# Substitutions in a minibinder against a HigA family antitoxin

The target was a HigA family addiction module antitoxin from an unclassified Caballeronia.

Target sequence: MQTHPARTPGTALKDLLEKNQLKQSEAAKKLEISEALLSLMIKDKARITTDMAVKIERVIGGSADQLVYPQLVADLAKAREAA

Starting binder sequence: SSEYVDLLNEFYRAVDDGDTEKAAEIADRLMNSEEAAEEVINYLGDMLLGEEGFDELIESAEAKRDEMRGMGSDEIADLYQYIADELRERRAQQ

Structure prediction before any mutation:
């Protein structure tokens, strides 16, 4: 069993691009979004919405679940802090 | 609606592709509809995480604004300026 660093939506997205040998500019073009927005998603500075996760799965590959589950965990943590 | 978000994404693609004529047309359409302009800001603001997310997108928009001004693409620059200004206001309300 390998030890892995903590997985975030951004690191999951970055790993997916690396697996598919896509530069961020190429991925942004395929997804029809700005390179700036994609960069923010990779840095965990913008959320990956469920619509975007499905688009990434359809256009690039991988599993939308791998992007959405860490985002749900992060969303719950944030909501608990606001309480 | 998804219609205005699709237009925003098409705008970003046109800018990245260097199709300034198409980008300017879309920028004008977005800026001439209060509903579209508001929905674009809500979409971007709802996605951004923390002050750093806002700051990075604002800085990126201002850099693009300056680039487009230098090229004489004023409609495009005006949309980036609008985005930066409105996101600053929204960040201040967080």
């Amino acid at each position: 069993m390998q030890t892995h660093p903590a997985r975030t939506p951004g690191t999951a997205l970055k790993d997916l691009l690396e697996k598919n040998q896509l530069k961020q500019s190429e991925a942004a073009k395929k997804l029809e979004i700005s390179e700036a927005l994609l960069s923010l998603m990779i840095k965990d500075k913008a959320r990956i919405t469920t619509d975007m996760a499905v688009k990434i799965e359809r256009v690039i590959g991988g599993s939308a679940d791998q992007l959405v589950y860490p985002q749900l965990v992060a969303d719950l943590a944030k909501a608990r802090e606001a309480a | 609606s998804s219609e205005y978000v699709d237009l925003l994404n098409e705008f970003y693609r046109a800018v990245d592709d260097g199709d300034t004529e198409k980008a300017a047309e879309i920028a004008d359409r977005l800026m001439n509809s209060e509903e579209a302009a508001e929905e674009v800001i809500n979409y971007l603001g709802d996605m951004l995480l923390g002050e750093e997310g806002f700051d990075e997108l604002i800085e990126s928009a201002e850099a693009k604004r300056d680039e487009m001004r230098g090229m004489g693409s004023d409609e495009i620059a005006d949309l980036y300026q609008y985005i930066a200004d409105e996101l600053r206001e929204r960040r201040a309300q967080q």

All structures and binding changes described here were computed from predicted interfaces, and none was measured.

## R13D, L49E and R90K

In the starting binder, R13 on helix 1 rested against target E32. Loop residue L49 lay across target K45, A46 and R47, with a backbone hydrogen bond to K45, while R90 on helix 5 had no lasting contact. The model placed the R13D, L49E, R90K mutant far below the starting design.

No reliable bound arrangement emerged. An aspartate might repel target E32, and a glutamate would replace leucine's nonpolar packing poorly, but the substitutions could not be judged separately.

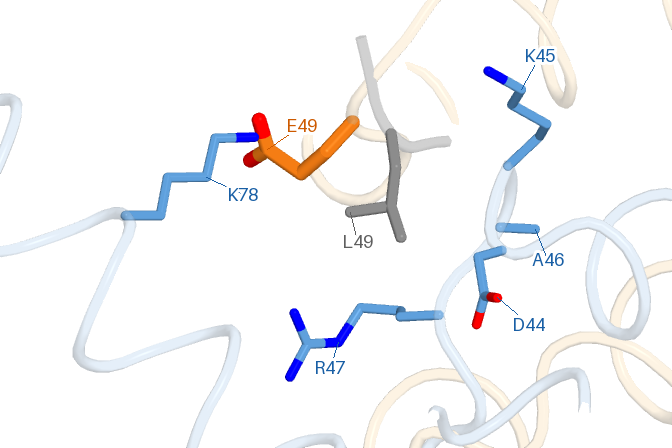
L49E overlaid on the earlier pose, with the old side chain gray, the new one orange, and target residues including K45, A46 and R47 blue. Here and below, any dashes link polar atoms that lie close in one sampled model; the description keeps to bonds found in a majority of the models.

## R13K

R13K alone kept the binder's positive charge beside target E32. Modeling suggested that the binder lost much of its affinity relative to the starting design.

The mutant could not be placed on the target with confidence. Charge alone was apparently insufficient in this background, perhaps because lysine lacks arginine's broad, flat guanidinium group.

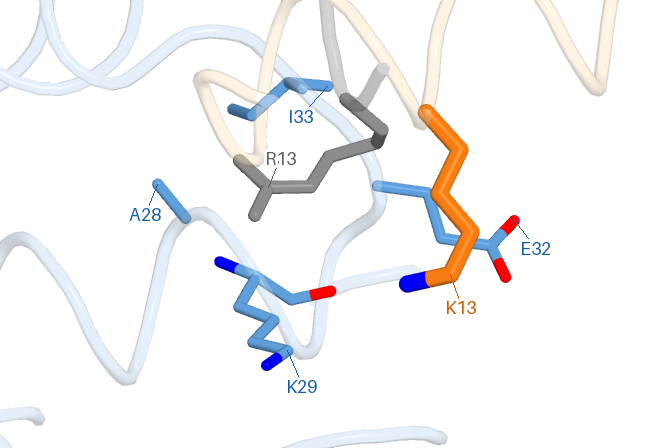
R13K overlaid on the earlier pose, beside target A28, K29, E32 and I33.

## L48V and L57I

Binder loop residue L48, which grazed target L40, K45 and A46, became valine, and L57 on helix 4, which leaned on target L40, became isoleucine. Next to the starting design, this mutant was predicted to bind worse.

V48 no longer reached target L40, while I57 still packed against it. Both new side chains branch close to the backbone, which may have hindered the fit at either site.

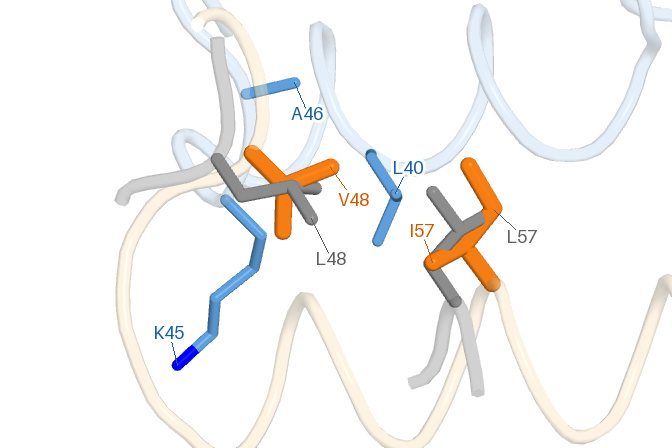
L48V and L57I with target L40, K45 and A46.

## M47K and L49E

Binder M47, on helix 3, sat against target L37 and shared a backbone hydrogen bond with target R47, while binder L49 covered target K45 through R47. What M47K and L49E produced was far weaker predicted binding than the start.

The model found no convincing complex. Burying a charge is costly, so this stretch probably needed its nonpolar side chains despite the basic target residues nearby. L49E was never tested alone, however.

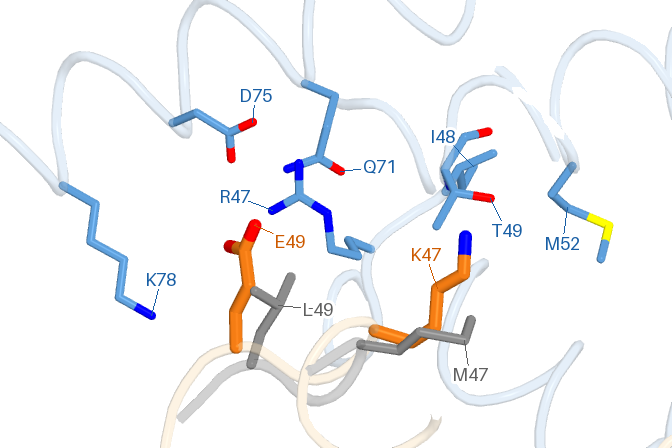
M47K and L49E overlaid on the earlier pose, with target residues including R47, T49 and M52.

## Y12F, R13K and D16N

These substitutions all lay on helix 1. Binder Y12 had touched target S34, R13 had touched target E32, and D16 had hydrogen-bonded to the backbone of target E35, close to that residue's negative charge. The prediction was better binding than the start, making this the best design so far.

F12 packed against target I33 as well as S34, K13 stayed on E32, and N16 bonded to the I33 backbone. A neutral amide plausibly relieved the repulsion, and phenylalanine may have suited the nonpolar I33, though neither was isolated. Notice that R13K, so damaging alone, was carried forward here: a substitution's effect can depend on its neighbours.

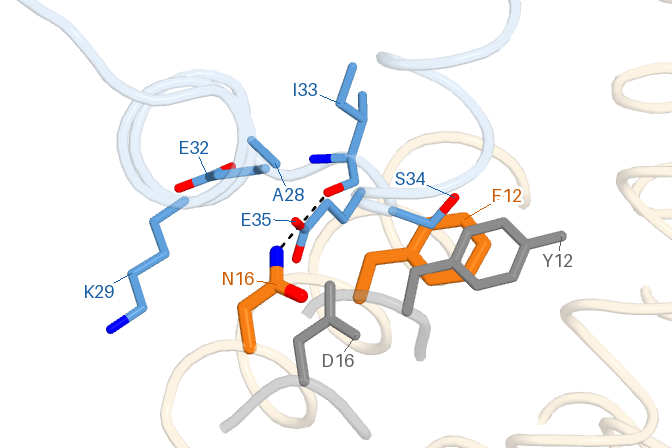
D16N and Y12F with target residues including I33, S34 and E35.

## E56M and E86K

Binder E56, on helix 4, lay against target L40 and formed a salt bridge with target K43. E86, on helix 5, made no consistent contact. Predicted binding put the E56M, E86K mutant above the best design so far, and both substitutions were kept.

M56 packed against target L40, K43 and K45, although the salt bridge was gone and binder L57 loosened from L40. Lysine has a long hydrocarbon stem that methionine can lie along, which may explain the gain. K86 still lacked a steady contact, but a contribution from it could not be excluded.

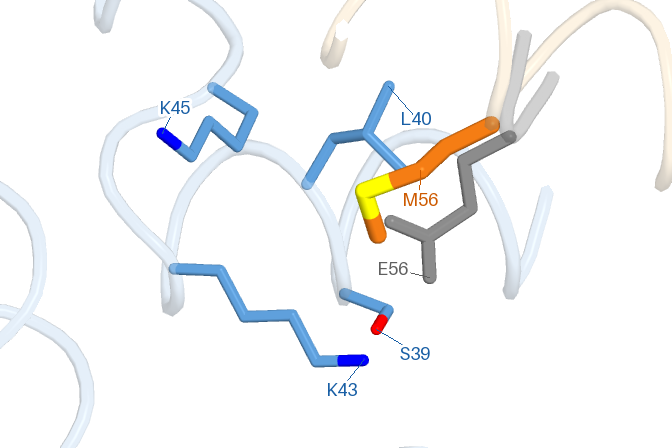
E56M with target S39, L40, K43 and K45.

## L57I

Binder L57 now only brushed target A36 and L40, and L57I was tried by itself. Modeling indicated a loss of affinity compared with the best design so far.

I57 actually packed against target L40, so the contacts did not explain the loss. Isoleucine's lower preference for helices was one possible cause.

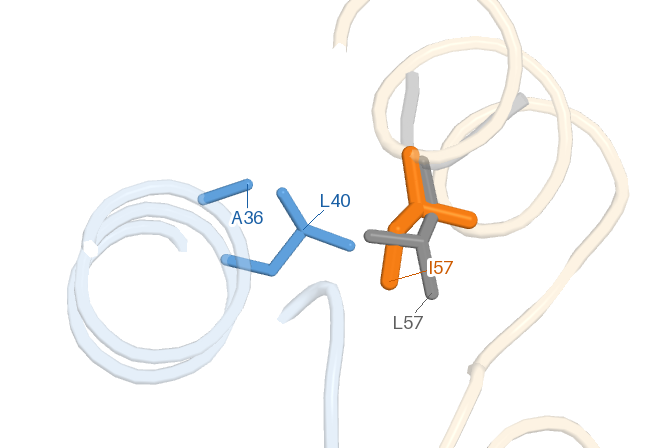
L57I with target A36 and L40.

## F12L, L49F and S60N

Binder F12 rested on target I33 and S34, L49 lay along target K45 through R47, and S60 on helix 4 skimmed target A36. Compared with the best design so far, the F12L, L49F, S60N mutant was expected to bind far worse.

Its position on the target was uncertain. Positions 12 and 49 both stayed hydrophobic, which hinted that shape mattered too, although S60N might have shared the blame.

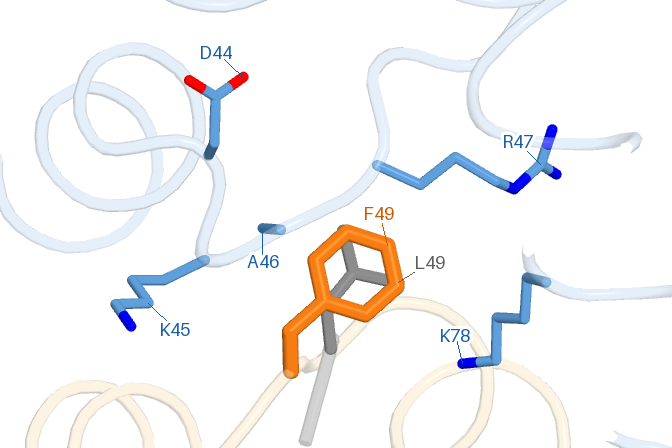
L49F with target residues including K45, A46 and R47.

## N9I

Binder N9, on helix 1, made only glancing contact with target E32, I33 and K55. N9I yielded far weaker computed binding than the best design so far.

I9 retained just a light touch on target E32. A polar amide may have suited this charged edge better than a hydrocarbon, but such faint contacts hardly explained the size of the loss.

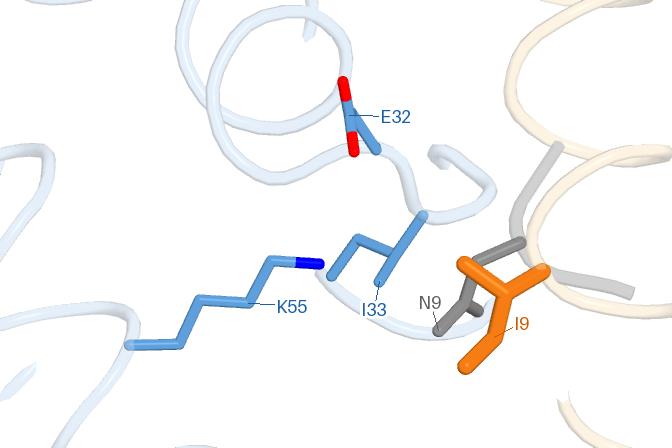
N9I with target E32, I33 and K55.

## L48E

L48E put a carboxylate in the binder's loop, where leucine had lightly touched target L40, K45 and A46. The model's verdict was much poorer binding than the best design so far.

No dependable pose was found. Since the leucine made so little direct contact, it may have served to shape the loop, positioning binder M47 and L49 for their backbone hydrogen bonds.

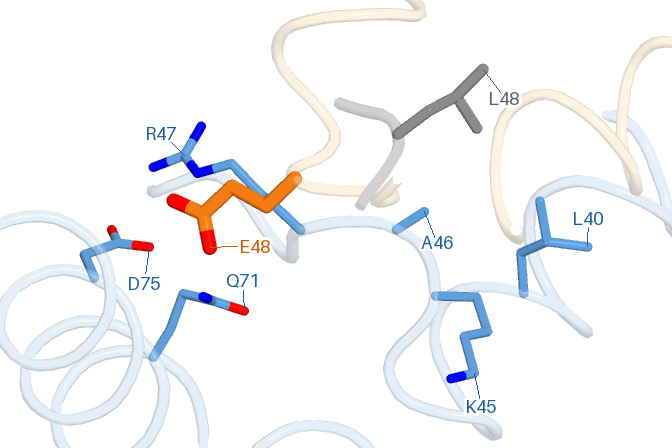
L48E overlaid on the earlier pose, with target residues including L40, K45 and A46.

## M47A and L57V

Binder M47 at this stage packed against target L37 and T49 and kept its backbone bond to R47, while binder L57 grazed target A36 and L40. The calculation ranked the M47A, L57V mutant far below the best design so far.

The complex could not be predicted reliably. Alanine can make the same backbone bond as methionine, so lost nonpolar bulk at one or both sites was the likelier cause.

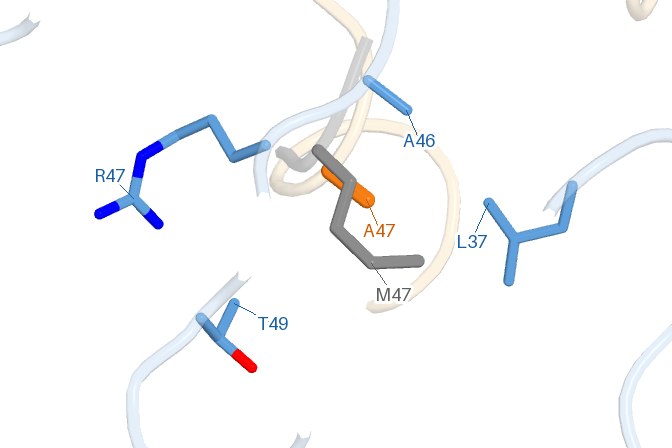
M47A with target L37, A46, R47 and T49.

## L57F

L57F placed an aromatic ring where the binder's leucine had scarcely reached target A36 and L40. Modeling suggested that the binder gained affinity, and this mutant became the best design so far.

F57 packed against target A36, L37 and L40. As the only substitution, it could be credited with the gain, probably because the larger ring spanned a hydrophobic patch that leucine had left poorly covered.

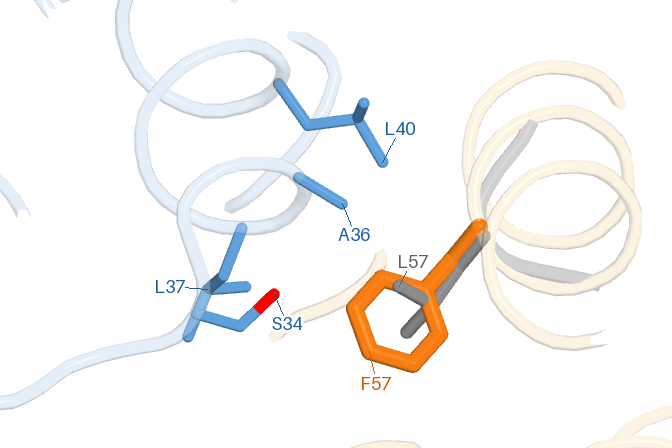
L57F with target S34, A36, L37 and L40.

## L48M and M56F

Binder L48 still sat at the fringe of target L40, K45 and A46, and binder M56 lay against target L40 and K43. Beside the best design so far, the L48M, M56F mutant was predicted to bind worse.

M48 packed against target L40, while F56 met A36, S39 and L40 but left K43. Binder D17 also gained a salt bridge with target K29. New contacts thus did not guarantee improvement. A rigid ring may have fitted less well than methionine, or the loop may have missed its leucine.

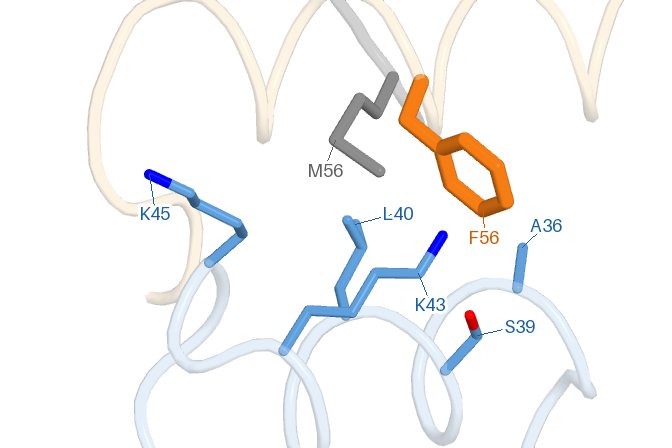
M56F with target A36, S39, L40, K43 and K45.

## N16D and L48N

Binder N16 hydrogen-bonded to the backbones of target A28 and I33 and rested against K29, while binder L48 kept its marginal contacts with target L40, K45 and A46. Together, N16D and L48N gave far weaker modelled binding than the best design so far.

There was no trustworthy pose to inspect. Aspartate cannot donate hydrogen bonds to backbone carbonyls as asparagine can, and it restored a negative charge near target E35. A polar residue at binder position 48 could equally have upset the loop.

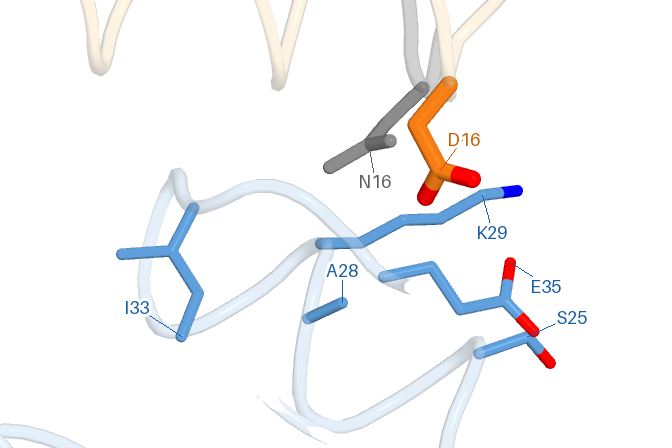
N16D overlaid on the earlier pose, with target residues including A28, K29, I33 and E35.

## F57H

F57H exchanged the binder ring covering target A36, L37 and L40 for a smaller, more polar one. The upshot was a mutant predicted to bind far worse than the best design so far.

H57 packed only against target L40. Aromatic character was apparently not enough without phenylalanine's size and hydrophobicity.

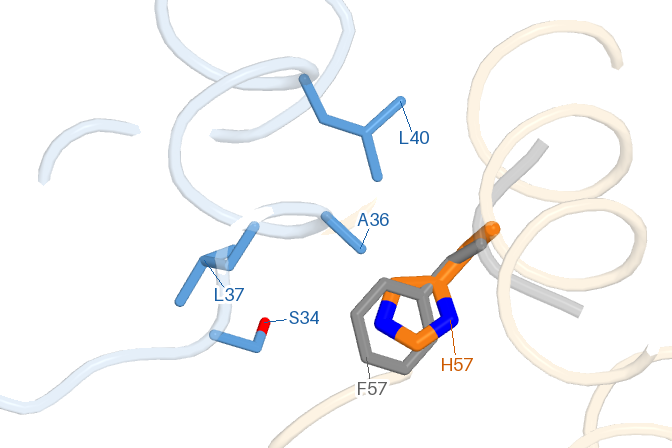
F57H with target S34, A36, L37 and L40.

## F57G

F57G removed the binder side chain lying on target A36, L37 and L40 altogether. Computed binding fell far below that of the best design so far.

G57 made only faint contact with target L40. The uncovered patch probably accounted for the loss, and glycine may also have destabilized helix 4.

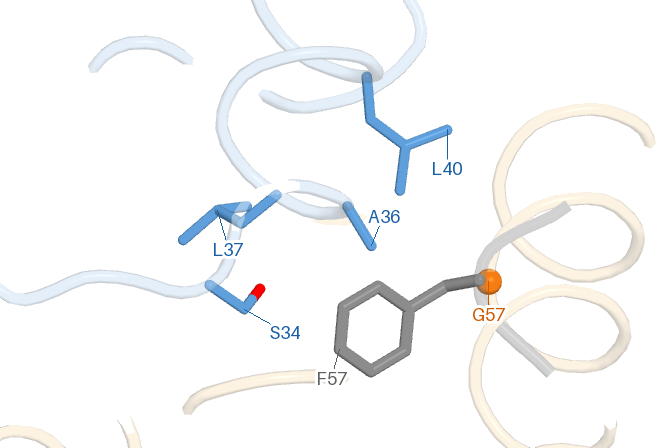
F57G with target S34, A36, L37 and L40.

## The final design and what the target favors

The best design overall was the mutant obtained with L57F, which carried Y12F, R13K, D16N, E56M, L57F and E86K. It was predicted to bind far better than the start, and its interface was modelled with confidence.

Final binder sequence: SSEYVDLLNEFFKAVNDGDTEKAAEIADRLMNSEEAAEEVINYLGDMLLGEEGFDMFIESAEAKRDEMRGMGSDEIADLYQYIADKLRERRAQQ

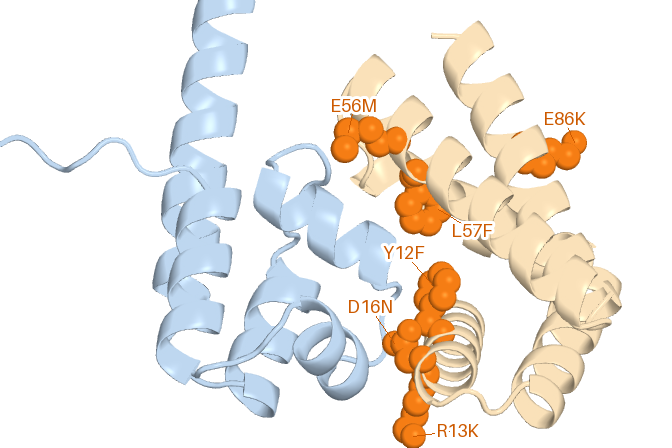
The whole final complex, with the target pale blue, the binder pale orange and the side chains that differ from the start as orange spheres.

The predictions favored a large nonpolar ring at binder position 57, covering target A36, L37 and L40. Isoleucine did worse there than leucine, and histidine and glycine far worse than phenylalanine. Nearby, the favored binder laid a flexible M56 along target L40 and K43, and its E52 formed a salt bridge with target K45.

They also favored keeping the binder's M47, L48 and L49, a hydrophobic stretch whose backbone bonded to target R47 and K45. Every mutant that altered it ranked lower, although only L48E was tested alone.

On binder helix 1, the preferred combination was aromatic F12 against target I33 and S34, basic K13 beside target E32, and a neutral N16 amide bonding to the backbone of target A28 and I33. The predictions argued against making R13K by itself or replacing binder N9 with isoleucine and, less directly, against acidic side chains at binder positions 13, 16 and 49.